# Editing an antibody Fv against an EexN family lipoprotein

The binder, an antibody Fv, covers a glycine-rich loop and the neighbouring helices of an EexN family lipoprotein from Enterobacteriaceae. Every structure and every effect on binding described here is a computed prediction, not a measurement.

Target: MKSLKYILMGITVLTAAACNAEPEVKTAEWYMQHHDEVLAKYKECKAAQDNSYGGTGYSDDCKNVLKASNQIKDPDFIKALNKVRLEYAKEILNK

Starting Fv: VH: EVQLVESGGGLVKPGGSLKLSCAASGFTFSSYPMSWVRQSPEKRLEWVAEVSPDGSSTYYPDTLTGRFTISRDNAKNTLYLEMTSLRSEDTAMYYCASVLRLNVYWGQGTLVTVSA VL: DIVMTQSPSSLAVSVGEKVTMSCRSSQSLLDPNNGKYSLAWFQQKPGQSPKMLIYWAKYRNSGVPDRFTGSGSGTDFTLTISSVQAEDLAVYYCKQSLSNATFGGGTKLEIK

Here is the predicted structure of the unmutated complex.
């Protein structure tokens, strides 16, 4: 009569993930509305494009990022993007 | 030391099939797209196919779609080109090629001869 | 596909002479994402694989001698060798990679 266990249960707390706000597939139209995402991904996606021998061998996500980067006309975005473009060019050329 | 080594070329009759391989080393293969480029006996260069880093997407010039299939096995660091319905015009040296940070690498090539 | 046209198809010069060769594309090669032209020049010596000399129309690849100069814009591009040396005997190709990469037909350089 005395063996009590013990088995502790950690209460399994299911926390709601805060990361379900993004669509599974991000289109160029989605990126047109999410300028900060374009700026954040630009260098990675431009490098993927530049590593393509055929000019087309990189992800659809990056194709959509680069397409949106050429279509957004907001002047503040264009200014920020041109800064990122200059940083990328310096990294590739030496740098 | 990036190295690309092609193999699997040979003599094949028109209408035949052949599968080329390219063994890659000296870089993180799964991080880069890979291509095949061919050179005819007349020395014309033609890009033939490209595959995305994870192998999920493939790309071909408009003139070659349908007979050639590029694929990769990232666990084996190997690129493939499966060619079917071969024609005499497909006779060429086939190179595996990649671009890593503006540096372009080619293998030494494997010769495919399509002749009756 | 973008058509690349090279001229001349061949030429012969003596060591020390200046050589120019031309590459024309059927449409602009300007990459709007970086303001550079997606054009490269390759050298293929006899019995070897091609090697890249020039990228983005005018930037020399590492180890390429200063005598090789790329120039041009839009649809018209030139490779210049300011003083040809015997080891420059090769076929030279231009290549675009803006969309579905294509090559020019090549210019064969011979040494007299």
């Amino acid at each position: 009569m005395k063996s009590l266990k013990y088995i502790l249960m950690g209460i399994t707390v299911l926390t709601a993930a805060a990361c379900n706000a993004e669509p599974e597939v991000k289109t160029a139209e989605w990126y047109m509305q999410h300028h900060d995402e374009v700026l954040a991904k630009y260098k990675e996606c431009k490098a993927a494009q530049d590593n393509s021998y055929g000019g087309t061998g990189y992800s659809d996500d990056c194709k959509n990022v680069l397409k949106a980067s050429n279509q957004i006309k907001d002047p503040d975005f264009i200014k920020a993007l041109n800064k990122v473009r200059l940083e990328y060019a310096k990294e590739i050329l030496n740098k | 030391e990036v190295q690309l080594v092609e193999s699997g070329g040979g003599l094949v009759k028109p209408g035949g099939s052949l599968k080329l391989s390219c063994a890659a080393s000296g870089f993180t293969f799964s991080s880069y797209p890979m291509s095949w480029v061919r050179q005819s006996p007349e020395k014309r260069l033609e890009w033939v196919a490209e595959v995305s880093p994870d192998g999920s997407s493939t790309y071909y010039p408009d003139t070659l779609t349908g007979r050639f299939t590029i694929s990769r096995d990232n666990a084996k660091n190997t690129l493939y080109l499966e060619m079917t319905s071969l024609r005499s015009e497909d006779t060429a040296m086939y190179y595996c090629a990649s671009v890593l940070r503006l540096n372009v690498y080619w293998g030494q090539g494997t010769l495919v001869t399509v002749s009756a | 596909d973008i058509v690349m046209t090279q001229s001349p198809s061949s030429l012969a010069v003596s060591v020390g002479e200046k050589v120019t060769m031309s590459c024309r594309s059927s449409q602009s090669l300007l990459d709007p994402n970086n303001g550079k032209y997606s054009l490269a020049w390759f050298q293929q010596k006899p019995g070897q694989s091609p090697k890249m000399l020039i990228y983005w129309a005018k930037y020399r690849n590492s180890g390429v001698p200063d005598r090789f100069t790329g120039s041009g814009s839009g649809t018209d591009f030139t490779l210049t060798i300011s003083s040809v040396q015997a080891e420059d005997l090769a076929v030279y190709y231009c290549k675009q990679s803006l969309s579905n990469a294509t090559f020019g037909g090549g210019t064969k350089l011979e040494i007299k």

Numbering is sequential along each chain, not by an antibody scheme. At the start, target Y53 sits in a pocket between the two antibody chains. Heavy-chain loops meet target N51 and S52, while light-chain CDR-L1 lies against helices bearing target K46, L66 and R85. Each design is built on the best so far, called the baseline.

## Design 1: heavy-chain Y32L, light-chain S99E

Heavy-chain Y32 in CDR-H1 rests against target N51, and light-chain S99 in CDR-L3 grazes target G54. Predicted affinity is essentially unchanged, so the baseline stays. Leucine keeps the N51 contact, and glutamate remains peripheral.

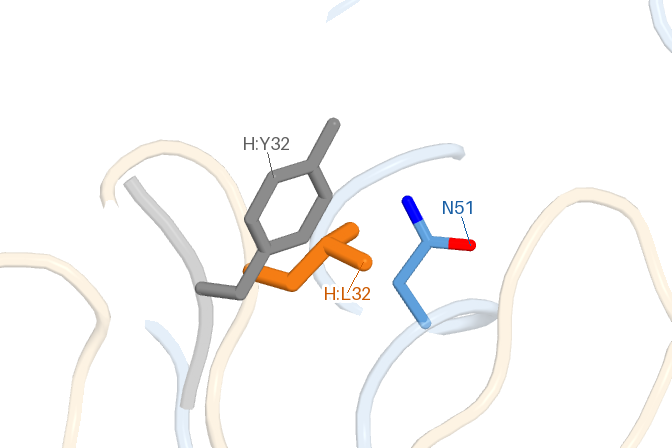
Heavy-chain Y32L beside target N51, with the old side chain gray, the new one orange and the target blue. Each close-up shows one of several predicted models, with close polar atoms joined by dashes; the text goes by what most predictions agree on, which may be fewer bonds.

## Design 2: light-chain N33Q

Light-chain N33 touches target K46 and L66, and its backbone hydrogen-bonds to target Y42 and R85. The design scores above the baseline and replaces it. Glutamine's longer side chain hydrogen-bonds to target Y42, S69, N70, R85 and the L66 backbone, which plausibly explains the gain in this setting.

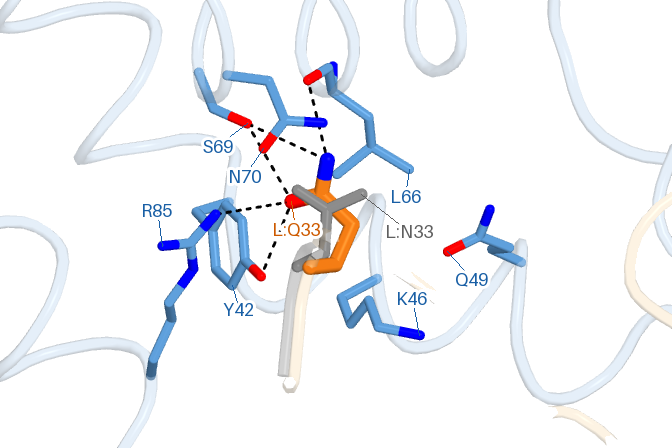
Light-chain N33Q among target Y42, L66, S69, N70 and R85.

## Design 3: heavy-chain Y32V/L100V/R101N

All three heavy-chain residues meet target N51: Y32 by packing, L100 marginally and R101 through a backbone hydrogen bond. R101, in CDR-H3, also touches target I92. Predicted affinity is lower. The N51 contacts survive and the I92 contact disappears, but no single edit can be blamed.

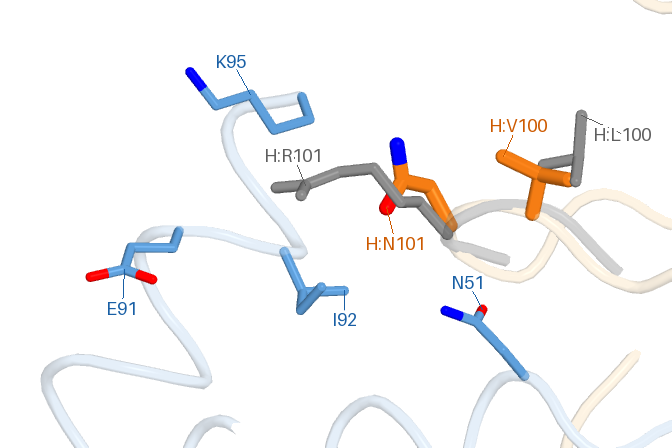
Heavy-chain L100V/R101N near target N51 and I92.

## Design 4: heavy-chain Y32N

The ring lying against target N51 becomes a small amide. This scores below the baseline, although asparagine hydrogen-bonds to N51. Given leucine's earlier tolerance, a larger packing surface may matter more here than a polar bond.

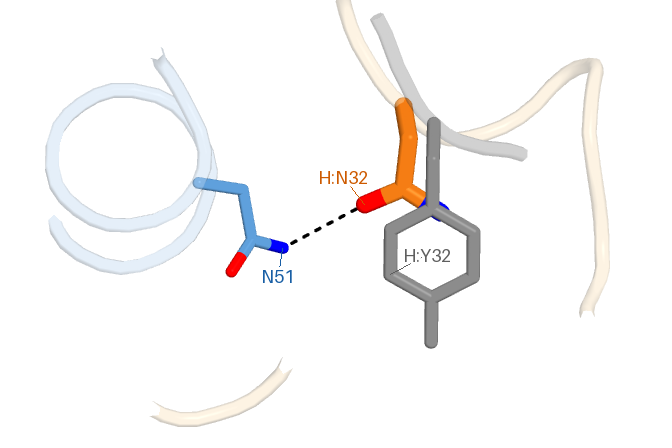
Heavy-chain Y32N beside target N51.

## Design 5: heavy-chain P33T

Heavy-chain P33 also leans on target N51. With threonine, predicted affinity is far lower. No reliable binding arrangement emerges, so new contacts cannot be read. Proline's rigid ring may help shape CDR-H1.

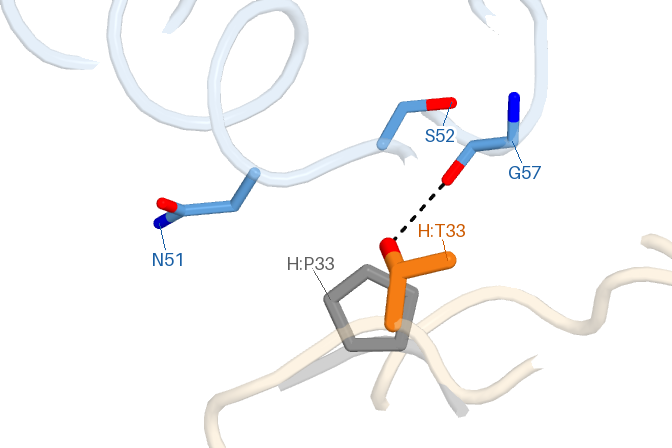
Heavy-chain P33T with target N51, S52 and G57.

## Design 6: heavy-chain L100Q, light-chain S97G

Heavy-chain L100 skims target N51, and light-chain S97 skims target Y53, G54 and G55. Predicted affinity is higher, and both edits enter the baseline. Both positions remain marginal, while target Y53 gains packing with light-chain A101 and loses it with heavy-chain E50. These shifts do not clearly explain the gain.

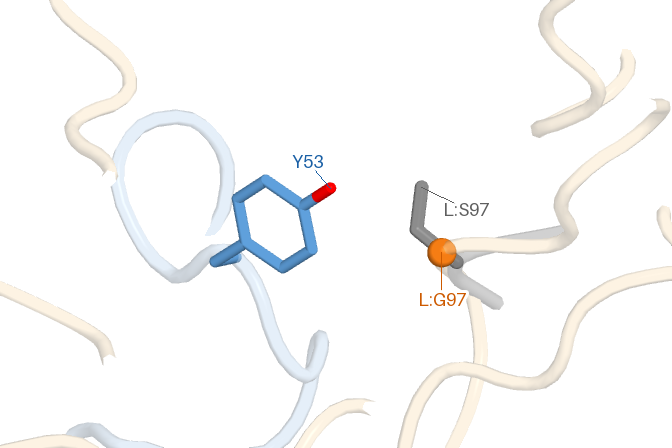
Light-chain S97G near target Y53.

## Design 7: heavy-chain L102G

Heavy-chain L102 in CDR-H3 lies against target I92 and K95. The design scores below the baseline. Glycine scarcely reaches either residue, suggesting that useful nonpolar contact is lost.

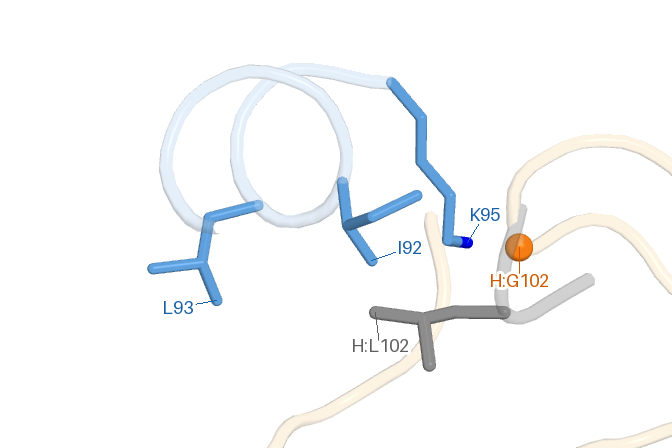
Heavy-chain L102G facing target I92, L93 and K95.

## Design 8: light-chain N34D/K36L

Light-chain N34 brushes target K46, while light-chain K36 has no lasting target contact. Predicted affinity is far lower. Aspartate forms a salt bridge with K46, but neighbouring light-chain Q33 loses its K46 packing and its hydrogen bonds to target Y42 and S69. That disruption, from either edit, may outweigh the bridge.

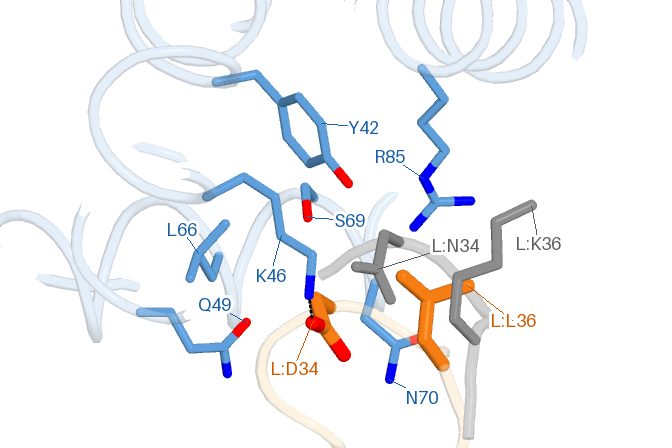
Light-chain N34D/K36L near target Y42, K46 and S69, with the old binder laid onto the new pose.

## Design 9: light-chain K95T/G97N/A101F

In CDR-L3, light-chain K95 touches target Y53 and hydrogen-bonds to its backbone, while G97 grazes the loop. Light-chain A101 touches target Y53 and G54, sharing a backbone hydrogen bond with the latter. The design scores far below the baseline and yields no dependable pose. Lost bonding or added bulk could be responsible.

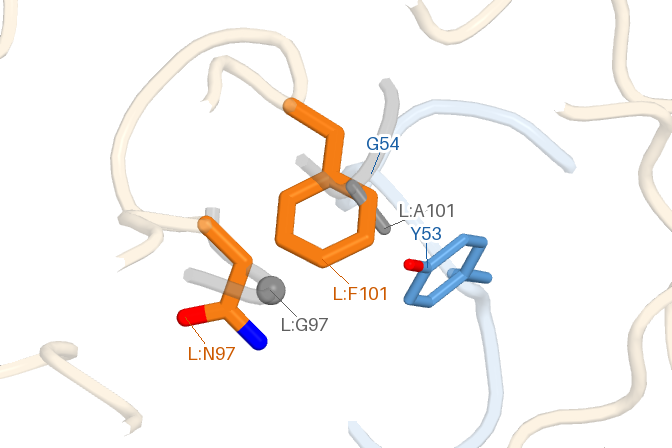
Light-chain G97N/A101F beside target Y53 and G54.

## Design 10: light-chain N34Y/S99T

Both residues make only glancing contacts, light-chain N34 with target K46 and light-chain S99 with target G54 and T56. Predicted affinity is much lower. Tyrosine reaches target K46, D50 and Y88 and hydrogen-bonds to D50, while threonine stays peripheral. Light-chain W56 loses target I92, so the added contacts may come at a cost elsewhere.

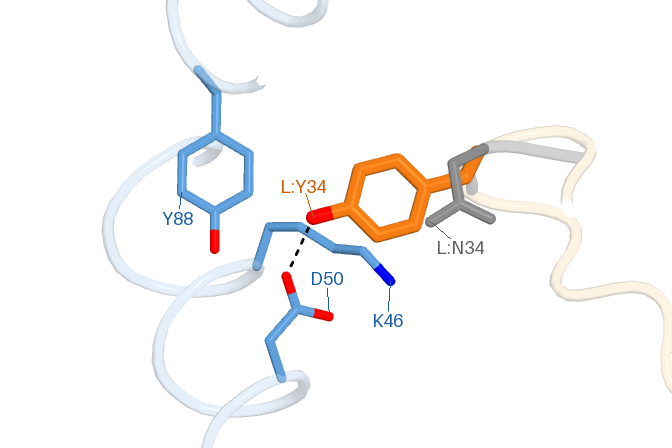
Light-chain N34Y among target K46, D50 and Y88.

## Design 11: light-chain A101V

Light-chain A101 sits against target Y53 and G54. Valine scores far below the baseline. It keeps alanine's contacts, but light-chain K95 loses both its packing and its hydrogen bond with Y53. The branched side chain probably crowds the pocket.

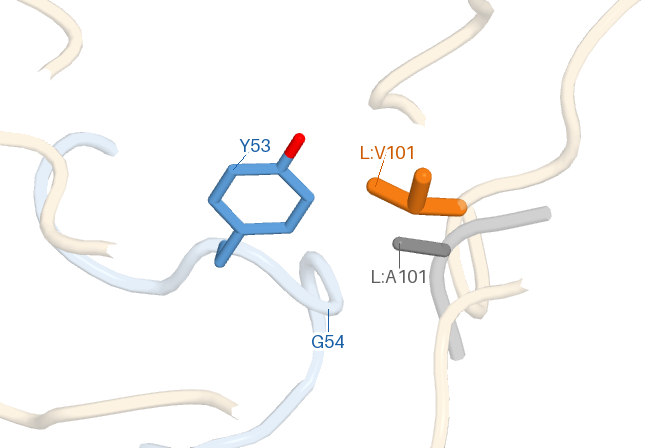
Light-chain A101V beside target Y53 and G54.

## Design 12: heavy-chain P33L, light-chain P32I

Heavy-chain P33 contacts target N51, and light-chain P32 grazes target N70 and R85. Predicted affinity is far lower. Leucine adds target S52 and G57, and isoleucine settles against N70, so contacts do not explain the drop. Removing prolines may loosen the loops.

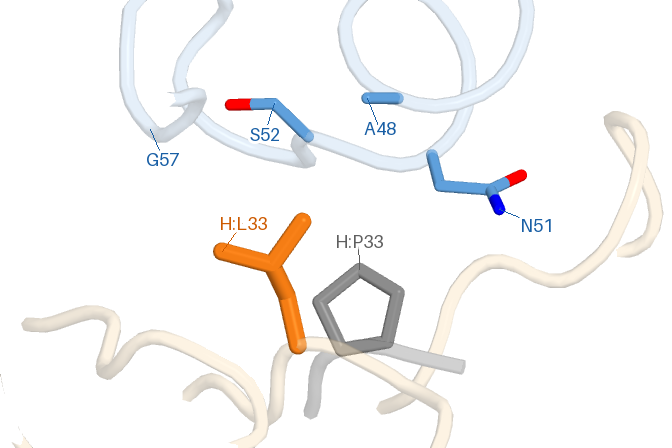
Heavy-chain P33L with target N51, S52 and G57.

## Design 13: light-chain Q33N/N34D/S99D

Light-chain Q33 hydrogen-bonds to target Y42, S69, R85 and the L66 backbone. Light-chain N34 brushes target K46, and light-chain S99 skirts the target loop. The combination scores above the baseline and is carried forward.

The restored N33 hydrogen-bonds to target Q49 and N70, and D34 forms a salt bridge with K46 despite nearby target D50. Light-chain D31 gains a bond to Q49, while D99 stays peripheral. The contrast with design 8 suggests that the value of D34 depends on its neighbours.

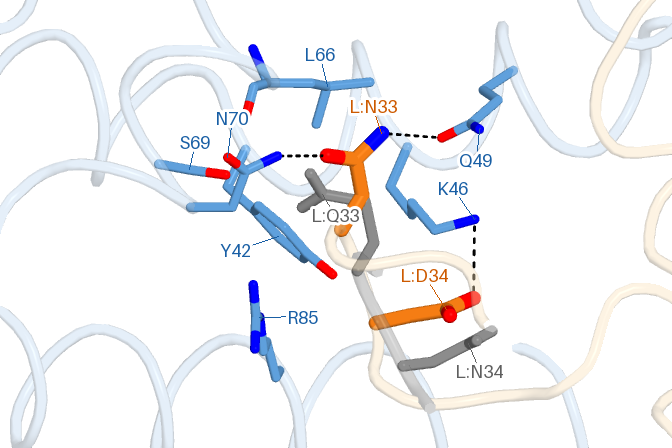
Light-chain Q33N/N34D among target K46, Q49 and N70.

## Design 14: heavy-chain L102V, light-chain N33Q

Heavy-chain L102 touches target I92, and the light-chain N33 side chain bonds to target Q49 and N70. Predicted affinity is far lower. Valine retains I92 and glutamine reaches target S69, but light-chain positions 31 and 33 both lose Q49. Glutamine may fit poorly beside light-chain D34, though valine could also be responsible.

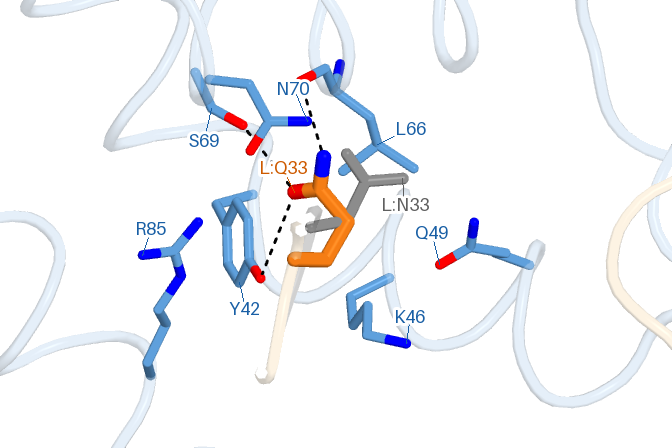
Light-chain N33Q near target Q49, S69 and N70.

## Design 15: light-chain D34E/G97A

Light-chain D34 pairs with target K46, and light-chain G97 borders the target loop. The result scores below the baseline. Glutamate hydrogen-bonds to target Y42 but lacks the salt bridge, and the bonds to target Q49 vanish. The longer side chain may misplace the charge, although its effect is not isolated.

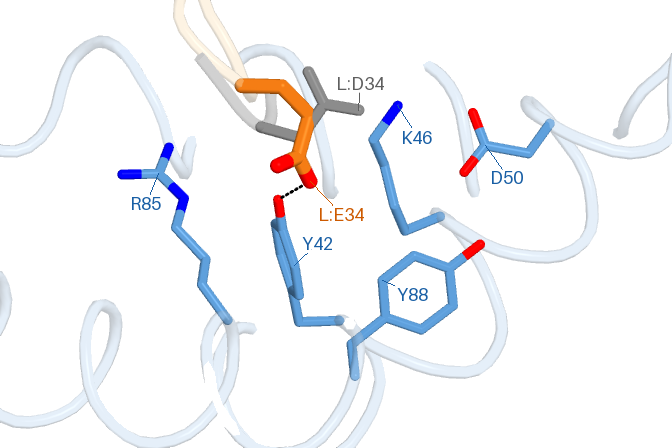
Light-chain D34E near target Y42, K46 and D50.

## Design 16: heavy-chain L102V, light-chain N33D/D34M

Heavy-chain L102 meets target I92, light-chain N33 bonds to target Q49 and N70, and light-chain D34 pairs with target K46. Predicted affinity is much lower. D33 forms salt bridges with target K46 and R85, methionine spreads toward target Y88 and A89, and valine keeps I92. Losing the Q49 bonds and light-chain Y55's contact with target L93 may outweigh these additions.

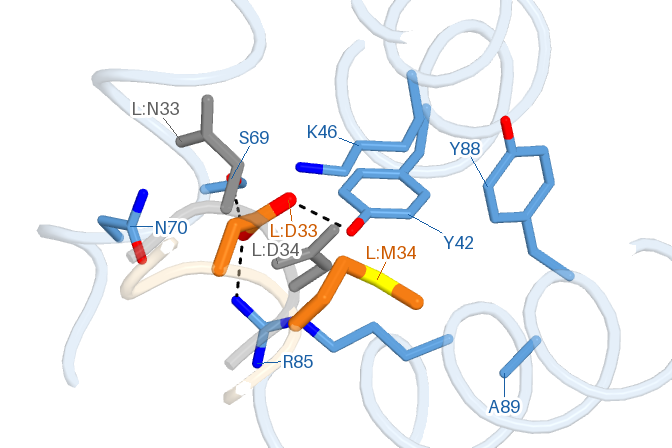
Light-chain N33D/D34M among target K46, R85, Y88 and A89.

## Design 17: heavy-chain L102F, light-chain D34K/G97N

These edits replace the leucine against target I92, the aspartate paired with target K46 and the glycine beside the target loop. The design scores far below the baseline, with no trustworthy placement of the binder. Repulsion between the new lysine and K46 is one possible cause.

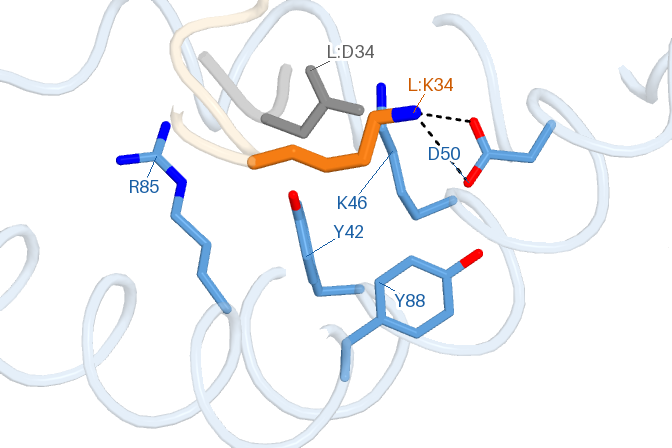
Light-chain D34K near target K46, D50 and R85.

## Design 18: heavy-chain R101K, light-chain G97Y

The backbone of heavy-chain R101 hydrogen-bonds to target N51, and light-chain G97 skims target Y53, G54 and G55. Predicted affinity is higher, making this the baseline. Lysine keeps the bond and touches target I92, as heavy-chain L102 shifts from I92 to target D50. Light-chain Y55 and W56 gain target I92 and A89, respectively, while Y97 stays marginal. Better coverage of that helix may explain the gain, but neither edit is tested alone.

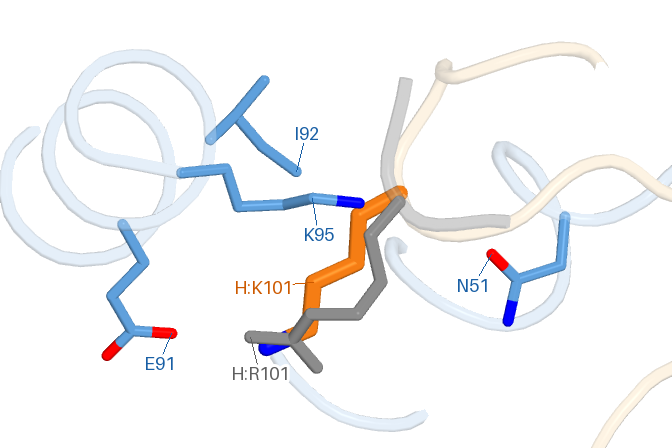
Heavy-chain R101K near target N51 and I92.

## The resulting Fv

Design 18 is the overall best, with predicted affinity far higher than the start and a confidently modelled interface. It carries heavy-chain L100Q/R101K and light-chain N34D/S97Y/S99D.

Final Fv: VH: EVQLVESGGGLVKPGGSLKLSCAASGFTFSSYPMSWVRQSPEKRLEWVAEVSPDGSSTYYPDTLTGRFTISRDNAKNTLYLEMTSLRSEDTAMYYCASVQKLNVYWGQGTLVTVSA VL: DIVMTQSPSSLAVSVGEKVTMSCRSSQSLLDPNDGKYSLAWFQQKPGQSPKMLIYWAKYRNSGVPDRFTGSGSGTDFTLTISSVQAEDLAVYYCKQYLDNATFGGGTKLEIK

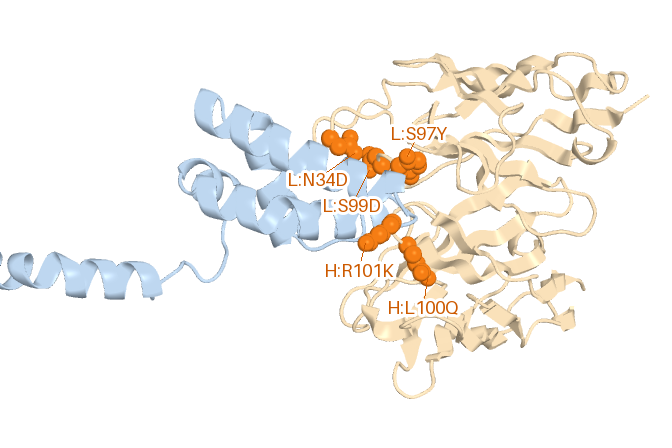
The final complex, with the target pale blue, the binder pale orange and side chains that differ from the start as orange spheres.

## What the predictions favor

The modelled interface centres on target Y53, enclosed by heavy-chain S35, V37, W47, A97, V99, V104 and W106 and light-chain K95 and F103. Heavy-chain E50 and light-chain K95, N100 and A101 hydrogen-bond to the target loop's backbone. The predictions favor keeping this largely nonpolar pocket, with a small alanine at light-chain 101. Beside target N51, they favor heavy-chain P33 and a sizeable packing residue at heavy-chain 32.

Around target K46 and Q49, the favored arrangement is short and polar: light-chain D31, N33 and D34 together. The helix bearing target A89, I92 and L93 suits aromatic and aliphatic contact from light-chain Y55, W56 and Y59 and heavy-chain K101, with leucine retained at heavy-chain 102.

The predictions argue against crowding the Y53 pocket or replacing heavy-chain P33, and every design with a longer side chain at light-chain 34 scores lower. An extra hydrogen bond or salt bridge is not enough by itself, and should be weighed against what its neighbours lose.